# A nanobody against an AIG2-like protein

The target is a gamma-glutamylcyclotransferase AIG2-like domain-containing protein from Pseudomonadota, possibly a single domain of it.

Target sequence: MPAIQPDLLPDLIFVYGTLRRGSAHANAARLARESDWLGLATLSGMLYRVSWHPALVLEGSDPVTGDLLRLHDPAASLPWLDAFESCSPDDPPPHDYRREIAMVMTAAGPATALVYVWNLSVDGLERIATGDWLGAAG

Starting nanobody: QVKLEESGGGLVQAGGSLRLSCAASGSISGFKHIGWFRQAPGKEREFVADIVLRDGSTYYADSVKGRFTIYRDNYKNTVYLQMNSLKPEDTAVYYCNAFDRLRSTKYWGQGTQVTVSS

In silico complex, binder last:
């Protein structure tokens, strides 16, 4: 797994669920205003349905589809993103998600990006075999 | 220990209305949201509606938006699904579902049949 440069804070984020371009959620619109869309990307993992929102785990080799975004100001955006993902310092543990750094594949080659991965069990959750939340029927 | 019991299903003519109830018993302190899925004969189970317990936010599948309303009774551990303008395509077994974030598991009710005749 390639490491990020230790003296740089990542400004790239990969979103695969309710924050994606095309989602009706108000926070997808907020994120769109605070970032540049760099295109579609894929992440190797497994996608599950919780209910109105998905769960991503980094285990497995399904191609999970998402948007790659560059945050205009990570220090301004990450606190509310963490709160939305129930993983801010004020949220009681265990957190629903955790923020990780992962490799994604883009049209321009591999990139590293922040991603919110599911921090709870996936037992009993329905797998989304297509890896694409916006196109998912199951 | 946790139990979800649905009621309110039945036979109704197209254009009619039904209200489903889901009563939760046992410890619900870990529940993040309670909602409804449905499964028509020969089809996969699909999401219908959900309510987030912390802030009351609601979410709906596109196929039911504007026709179905989910809400909870603050005096009881009960969630309701008001289904208006029912269509034959709404015919399915409706399952109450709750996600317990502390136990990382879903609880399911036994299901209640809704049949919409044309």
């Amino acid at each position: 797994m390639p490491a990020i440069q230790p003296d740089l804070l990542p400004d790239l984020i990969f979103v695969y669920g309710t924050l994606r371009r095309g989602s009706a959620h108000a926070n997808a619109a907020r994120l769109a205003r605070e970032s540049d869309w760099l295109g579609l990307a894929t992440l190797s993992g497994m996608l599950y349905r919780v209910s109105w929102h998905p769960a991503l785990v980094l285990e497995g080799s399904d191609p999970v589809t998402g948007d790659l975004l560059r945050l205009h100001d990570p220090a301004a955006s990450l606190p509310w993103l963490d709160a939305f993902e129930s993983c801010s310092p004020d949220d009681p543990p265990p957190h629903d998600y955790r923020r990780e750094i992962a490799m994604v594949m883009t049209a321009a080659g591999p990139a590293t990006a922040l991603v919110y991965v599911w921090n709870l069990s996936v037992d009993g959750l329905e797998r989304i075999a297509t890896g694409d939340w916006l196109g998912a029927a199951g | 220990q946790v139990k979800l019991e649905e009621s309110g299903g039945g036979l109704v003519q197209a254009g009619g209305s039904l209200r489903l109830s889901c009563a939760a018993s046992g410890s619900i302190s870990g529940f993040k949201h309670i909602g409804w899925f449905r499964q028509a004969p020969g089809k996969e189970r699909e999401f219908v509606a959900d309510i987030v317990l912390r802030d009351g936010s609601t979410y709906y599948a596109d196929s039911v938006k504007g026709r179905f309303t989910i809400y909870r009774d603050n005096y009881k551990n009960t969630v309701y699904l008001q289904m208006n303008s029912l269509k034959p395509e709404d015919t399915a077994v409706y399952y109450c579902n709750a996600f317990d974030r502390l136990r990382s598991t879903k609880y399911w009710g036994q299901g209640t049949q809704v049949t919409v005749s044309s």

The site is mostly loops, including target Val50 to His53, Pro92 to Asp96 and Leu120 to Glu126, with Arg49 and Trp118 on strands. Residues are numbered sequentially along each chain, without an antibody numbering scheme.

All structures and outcomes are computed, not measured, with each substitution's effect inferred from how a structure prediction model scores the interface. Each mutant is made from and compared with the working design, the best so far.

## 1. Asp50Ser

Asp50Ser, in CDR2, scores far below the starting design. The aspartate hydrogen-bonds to target Ser51 and rests against Trp52. The model cannot place the mutant reliably, so the cause stays open.

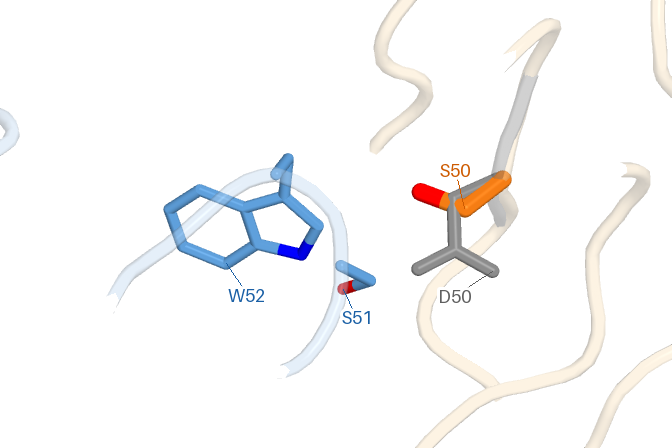
Asp50Ser laid onto the earlier design's pose near target Ser51 and Trp52, with the old side chain gray, the new one orange and target residues blue. In every panel, a dashed line is a polar contact in that particular model; only those that persist from model to model count as bonds in the text.

## 2. His33Phe and Arg101Lys

Together, His33Phe in CDR1 and Arg101Lys in CDR3 score far below the starting design. His33 hydrogen-bonds to target Ser51 and His53, which a phenylalanine ring cannot do. Arg101 bonds to the target's Pro94 backbone and forms a salt bridge with Asp96. No dependable pose emerges, and neither substitution is isolated.

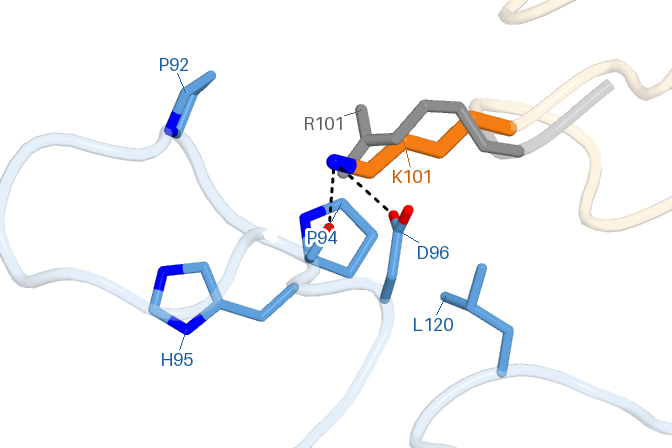
Arg101Lys with target Pro92, Pro94, His95, Asp96 and Leu120.

## 3. Phe99Leu

Phe99Leu, in CDR3, scores above the starting design and becomes the working design. Phenylalanine lies against target Val50, Trp118 and Leu120; leucine keeps Val50 and Trp118. Elsewhere, binder Lys32 gains a hydrogen bond to target Ser86, and binder Ser104 loses its packing against Ser121. A smaller, more flexible side chain may fit this hydrophobic patch better.

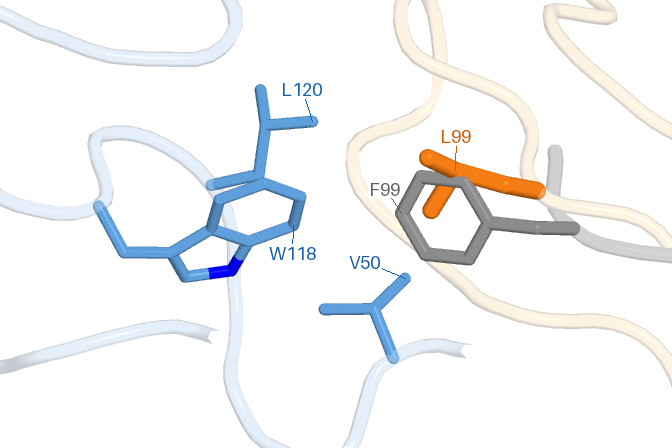
Phe99Leu with target Val50, Trp118 and Leu120.

## 4. Tyr59Gln

With Tyr59Gln in CDR2, the mutant scores far below the working design and has no trustworthy pose. The tyrosine sits against target His25 and Trp52, and glutamine probably cannot replace a broad ring beside these aromatic residues.

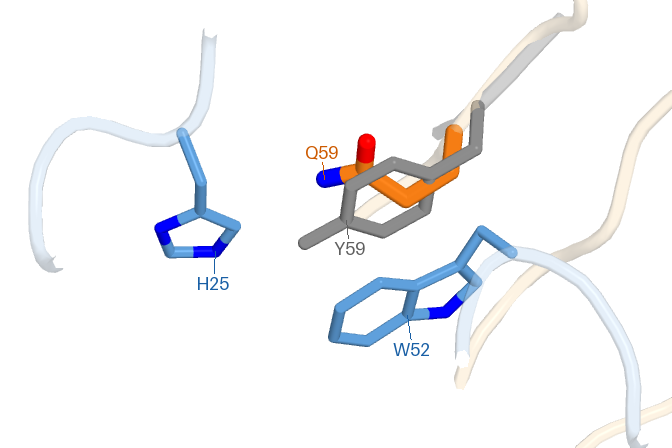
Tyr59Gln with target His25 and Trp52.

## 5. Lys106Tyr

Lys106Tyr, in CDR3, scores above the working design and is carried forward. Lysine hydrogen-bonds to the target's Val50 backbone and touches Leu125. Tyrosine keeps Leu125 and bonds instead to Trp118 and the Ser121 backbone, so a ring with a polar tip seems to suit this spot. Binder Leu99 also gains contact with target Leu120, while binder Phe37 leaves Ser51.

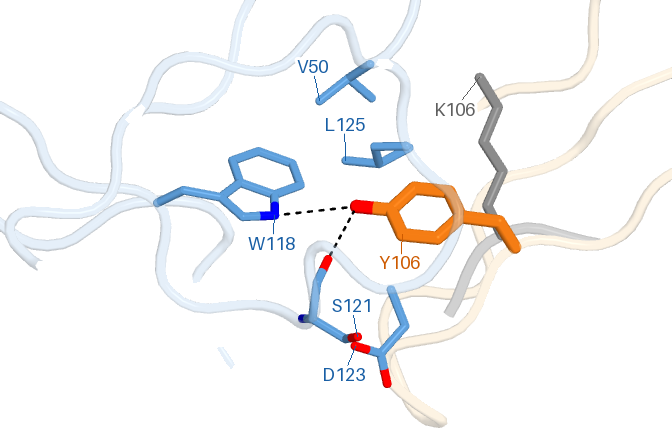
Lys106Tyr with target Val50, Trp118, Ser121, Asp123 and Leu125.

## 6. Tyr59Gln and Leu99Phe

Combining Tyr59Gln with Leu99Phe scores far below the working design. Tyr59 covers target His25 and Trp52, and Leu99 meets Trp118 and Leu120, but the mutant's placement is too uncertain to read. Glutamine and phenylalanine each fared worse at these positions before, so both may contribute.

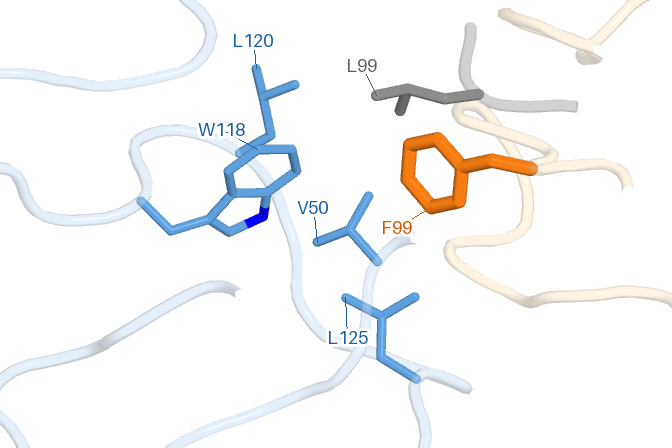
Leu99Phe with target Val50, Trp118, Leu120 and Leu125.

## 7. Lys32Ile and Tyr106Leu

Lys32Ile in CDR1, paired with Tyr106Leu, scores far below the working design. Isoleucine still touches target Asp96 but cannot form lysine's salt bridge. Leucine loses tyrosine's hydrogen bonds and only grazes target Gly124 and Leu125. CDR3 also loses contacts with target Pro92 and Leu120, though new ones form elsewhere with Ser51 and Ser86. Either loss of polar chemistry could be responsible.

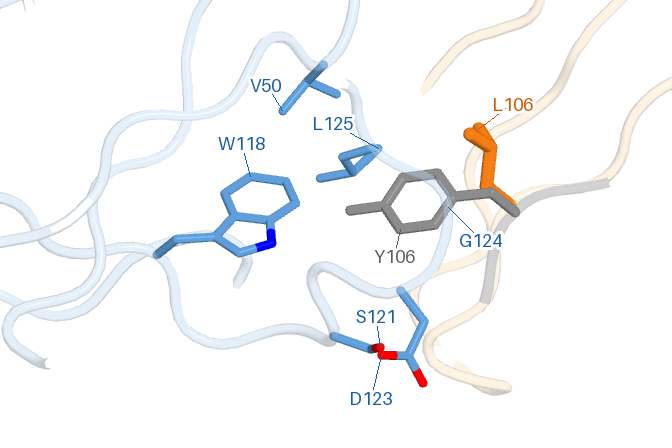
Tyr106Leu with target Val50, Trp118, Ser121, Asp123, Gly124 and Leu125.

## 8. Lys32Arg and Ser104Asn

The mutant with Lys32Arg and, in CDR3, Ser104Asn scores above the working design, and both substitutions stay. Arginine preserves the salt bridge to target Asp96, although binder Arg101 loses its own. Asparagine keeps serine's contact with target Leu120 and its bond to the Ser121 backbone. It also packs against Ser121, as binder Tyr106 now does. A closer fit along this loop may help, but credit cannot be divided between the substitutions.

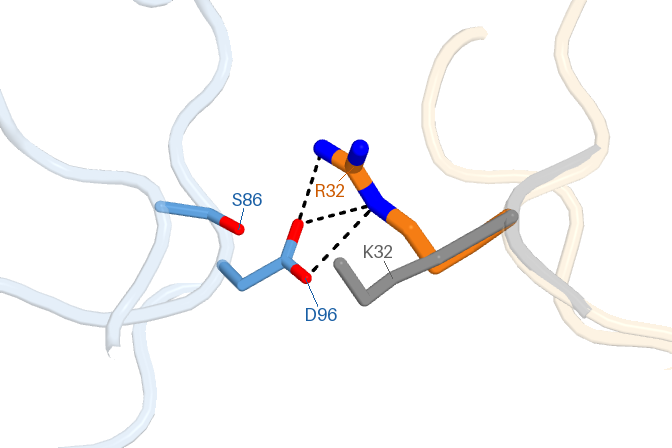
Lys32Arg with target Ser86 and Asp96.

## 9. Tyr106Phe

Tyr106Phe scores below the working design. The ring lies against target Val50 and Leu125, but the hydrogen bonds to Trp118 and Ser121 disappear, as does binder Arg101's bond to the Pro94 backbone. Only the hydroxyl is removed, which suggests that it anchors this part of CDR3.

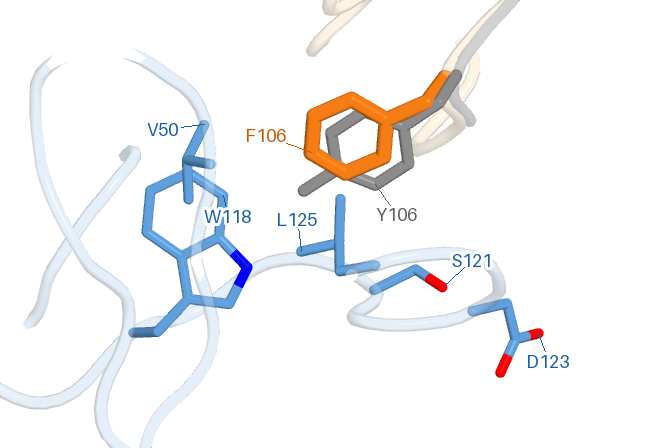
Tyr106Phe with target Val50, Trp118, Ser121, Asp123 and Leu125.

## 10. Leu99Val

Shortening the side chain with Leu99Val gives a mutant that scores below the working design. Leucine reaches target Trp118 and Leu120, whereas valine merely brushes Val50. Valine appears too short for a patch where phenylalanine may be too bulky.

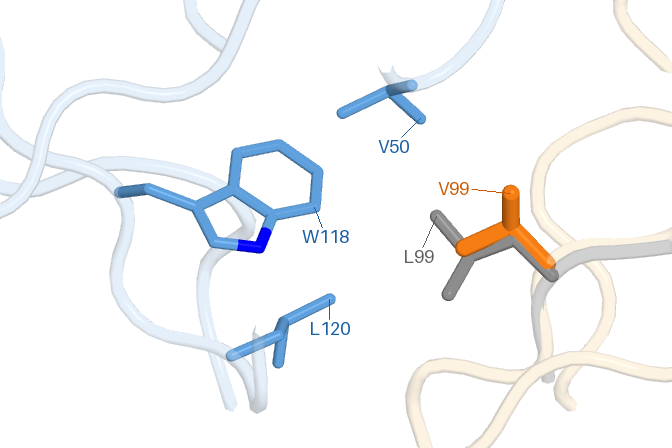
Leu99Val with target Val50, Trp118 and Leu120.

## 11. Arg101Lys

On its own, Arg101Lys scores about level with the working design and is not kept. Arginine hydrogen-bonds to the backbone of target Pro92, Pro93 and Pro94. Lysine keeps the Pro94 bond, packs against Pro94 and Leu120, and forms a salt bridge with Asp96. Binder Arg32 gains contacts with target His53 and Trp118, while binder Asp50, Leu99 and Tyr106 lose some of theirs. These exchanges seem to balance, making His33Phe the likelier cause in mutant 2, although the background differs.

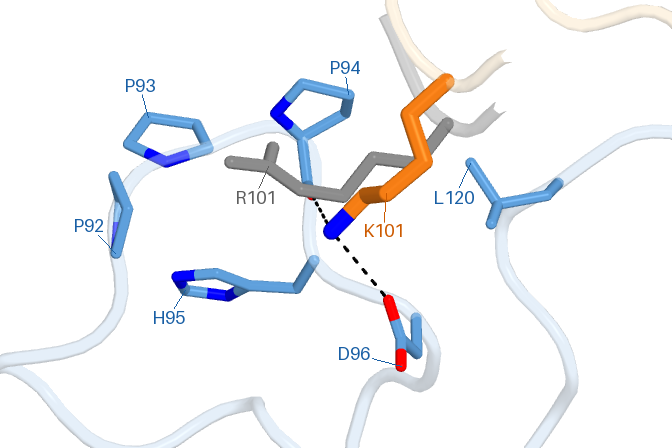
Arg101Lys with target Pro92, Pro93, Pro94, His95, Asp96 and Leu120.

## 12. Tyr106Met

Tyr106Met scores below the working design. Methionine settles against target Val50, giving up tyrosine's hydrogen bonds and its packing with Ser121 and Leu125. Hydrophobic bulk alone seems insufficient here.

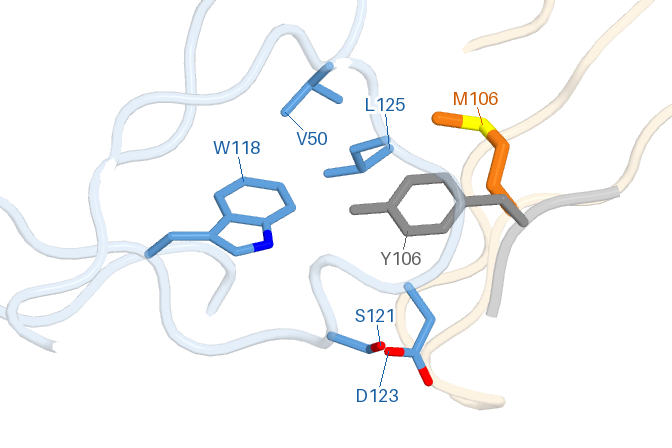
Tyr106Met with target Val50, Trp118, Ser121, Asp123 and Leu125.

## 13. Tyr106Lys

The reversion Tyr106Lys scores below the working design. Lysine regains its bond to the target's Val50 backbone but does not engage Trp118, Ser121 or Leu125. Binder Leu99 loses target Leu120, and binder Phe37 returns to Ser51. A polar tip without the ring apparently cannot match tyrosine.

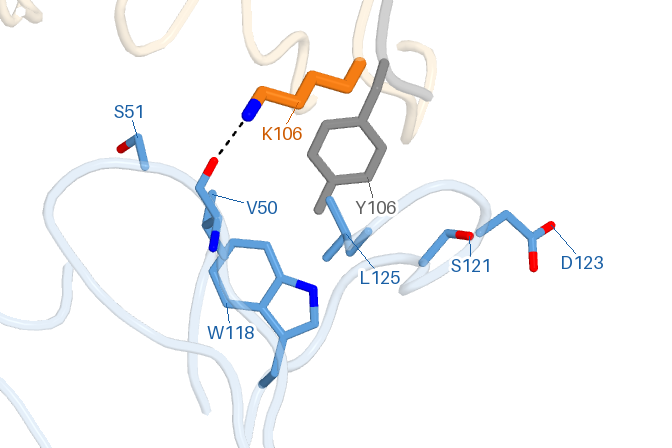
Tyr106Lys with target Val50, Ser51, Trp118, Ser121, Asp123 and Leu125.

## 14. Asp50Gly and Arg54Asp

Asp50Gly and Arg54Asp, both in CDR2, together score above the working design and are adopted. Glycine drops the hydrogen bond to target Ser51 and hardly meets Trp52. Asp54 loses arginine's salt bridge to target Asp91 and makes no lasting contact. These losses do not explain the gain. Binder His33 now packs against target Trp52 and binder Phe37 against Ser51, so glycine may make room for that loop in a way serine did not. Neither substitution is tested alone.

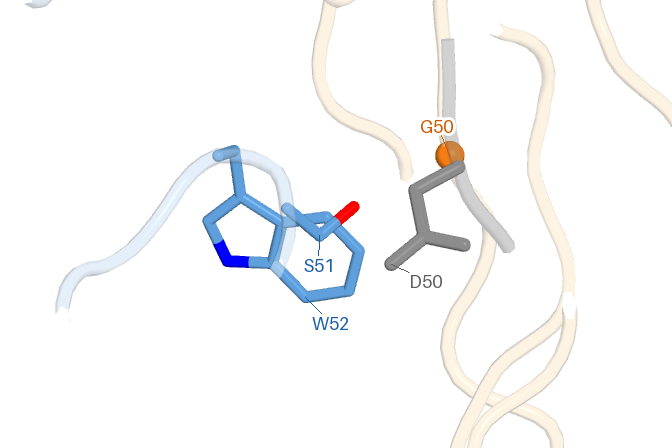
Asp50Gly with target Ser51 and Trp52.

## 15. His33Ser

His33Ser scores far below the working design. Histidine rests against target Trp52 and hydrogen-bonds to His53, while serine holds no stable contact. Binder Arg101 also loses its backbone bonds to target Pro92, Pro93 and Pro94, suggesting that the histidine helps position the wider interface.

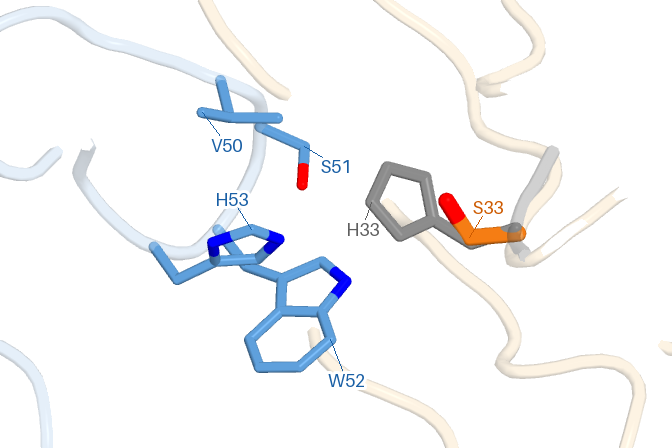
His33Ser with target Val50, Ser51, Trp52 and His53.

## 16. Tyr59Phe

Tyr59Phe scores roughly on a par with the working design, which keeps its tyrosine. Phenylalanine loses the hydrogen bond and packing with target His25 but stays against Trp52. Given glutamine's result, the ring appears to matter more than the hydroxyl.

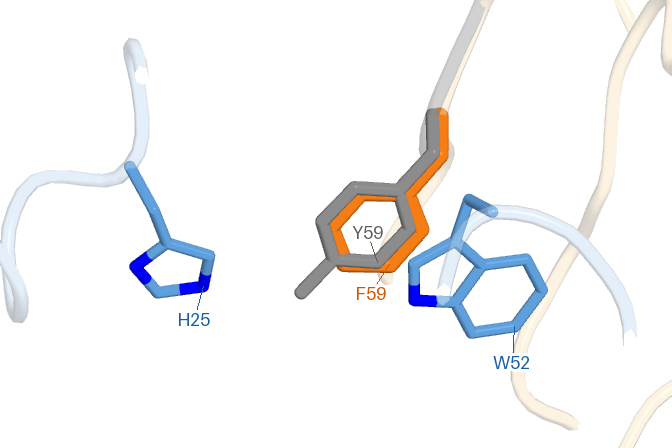
Tyr59Phe with target His25 and Trp52.

## What this target wants

The best design is mutant 14, carrying Lys32Arg, Asp50Gly, Arg54Asp, Phe99Leu, Ser104Asn and Lys106Tyr. It scores far above the start, with a confidently predicted interface.

Final nanobody: QVKLEESGGGLVQAGGSLRLSCAASGSISGFRHIGWFRQAPGKEREFVAGIVLDDGSTYYADSVKGRFTIYRDNYKNTVYLQMNSLKPEDTAVYYCNALDRLRNTYYWGQGTQVTVSS

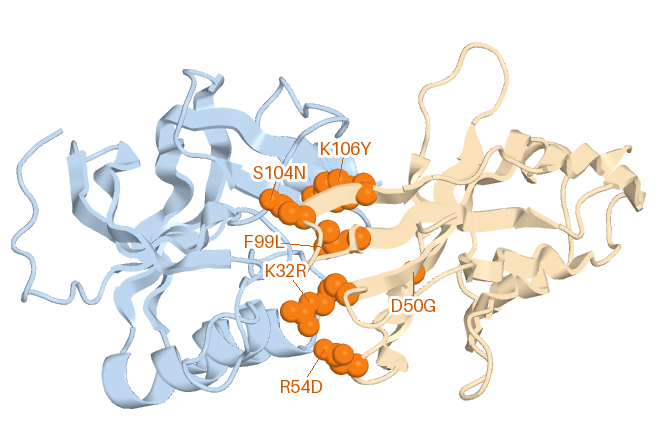
The final complex, with the target pale blue, the binder pale orange and side chains that differ from the start as orange spheres.

Around target Trp52, the predictions favor histidine at binder position 33 and an aromatic ring at 59, either tyrosine or phenylalanine. Binder Phe37, Phe47 and Val52 complete the packing around this loop but are never varied. Near target Trp118, they favor leucine at binder position 99 and tyrosine at 106, where both ring and hydroxyl appear to count.

Toward the target's proline-rich loop and Asp96, the favored designs keep positive side chains at binder positions 32 and 101, with arginine and lysine about equal at 101. Arg32 with Asn104, and Gly50 with Asp54, are supported only as pairs. Binder Glu44 remains near the like charge of target Glu126, with untested effect.

The predictions argue against serine at binder positions 33 or 50, glutamine at 59, valine or phenylalanine at 99, and phenylalanine, methionine or lysine at 106. Phe33, Ile32 and Leu106 are also suspect, though each appears only alongside another substitution.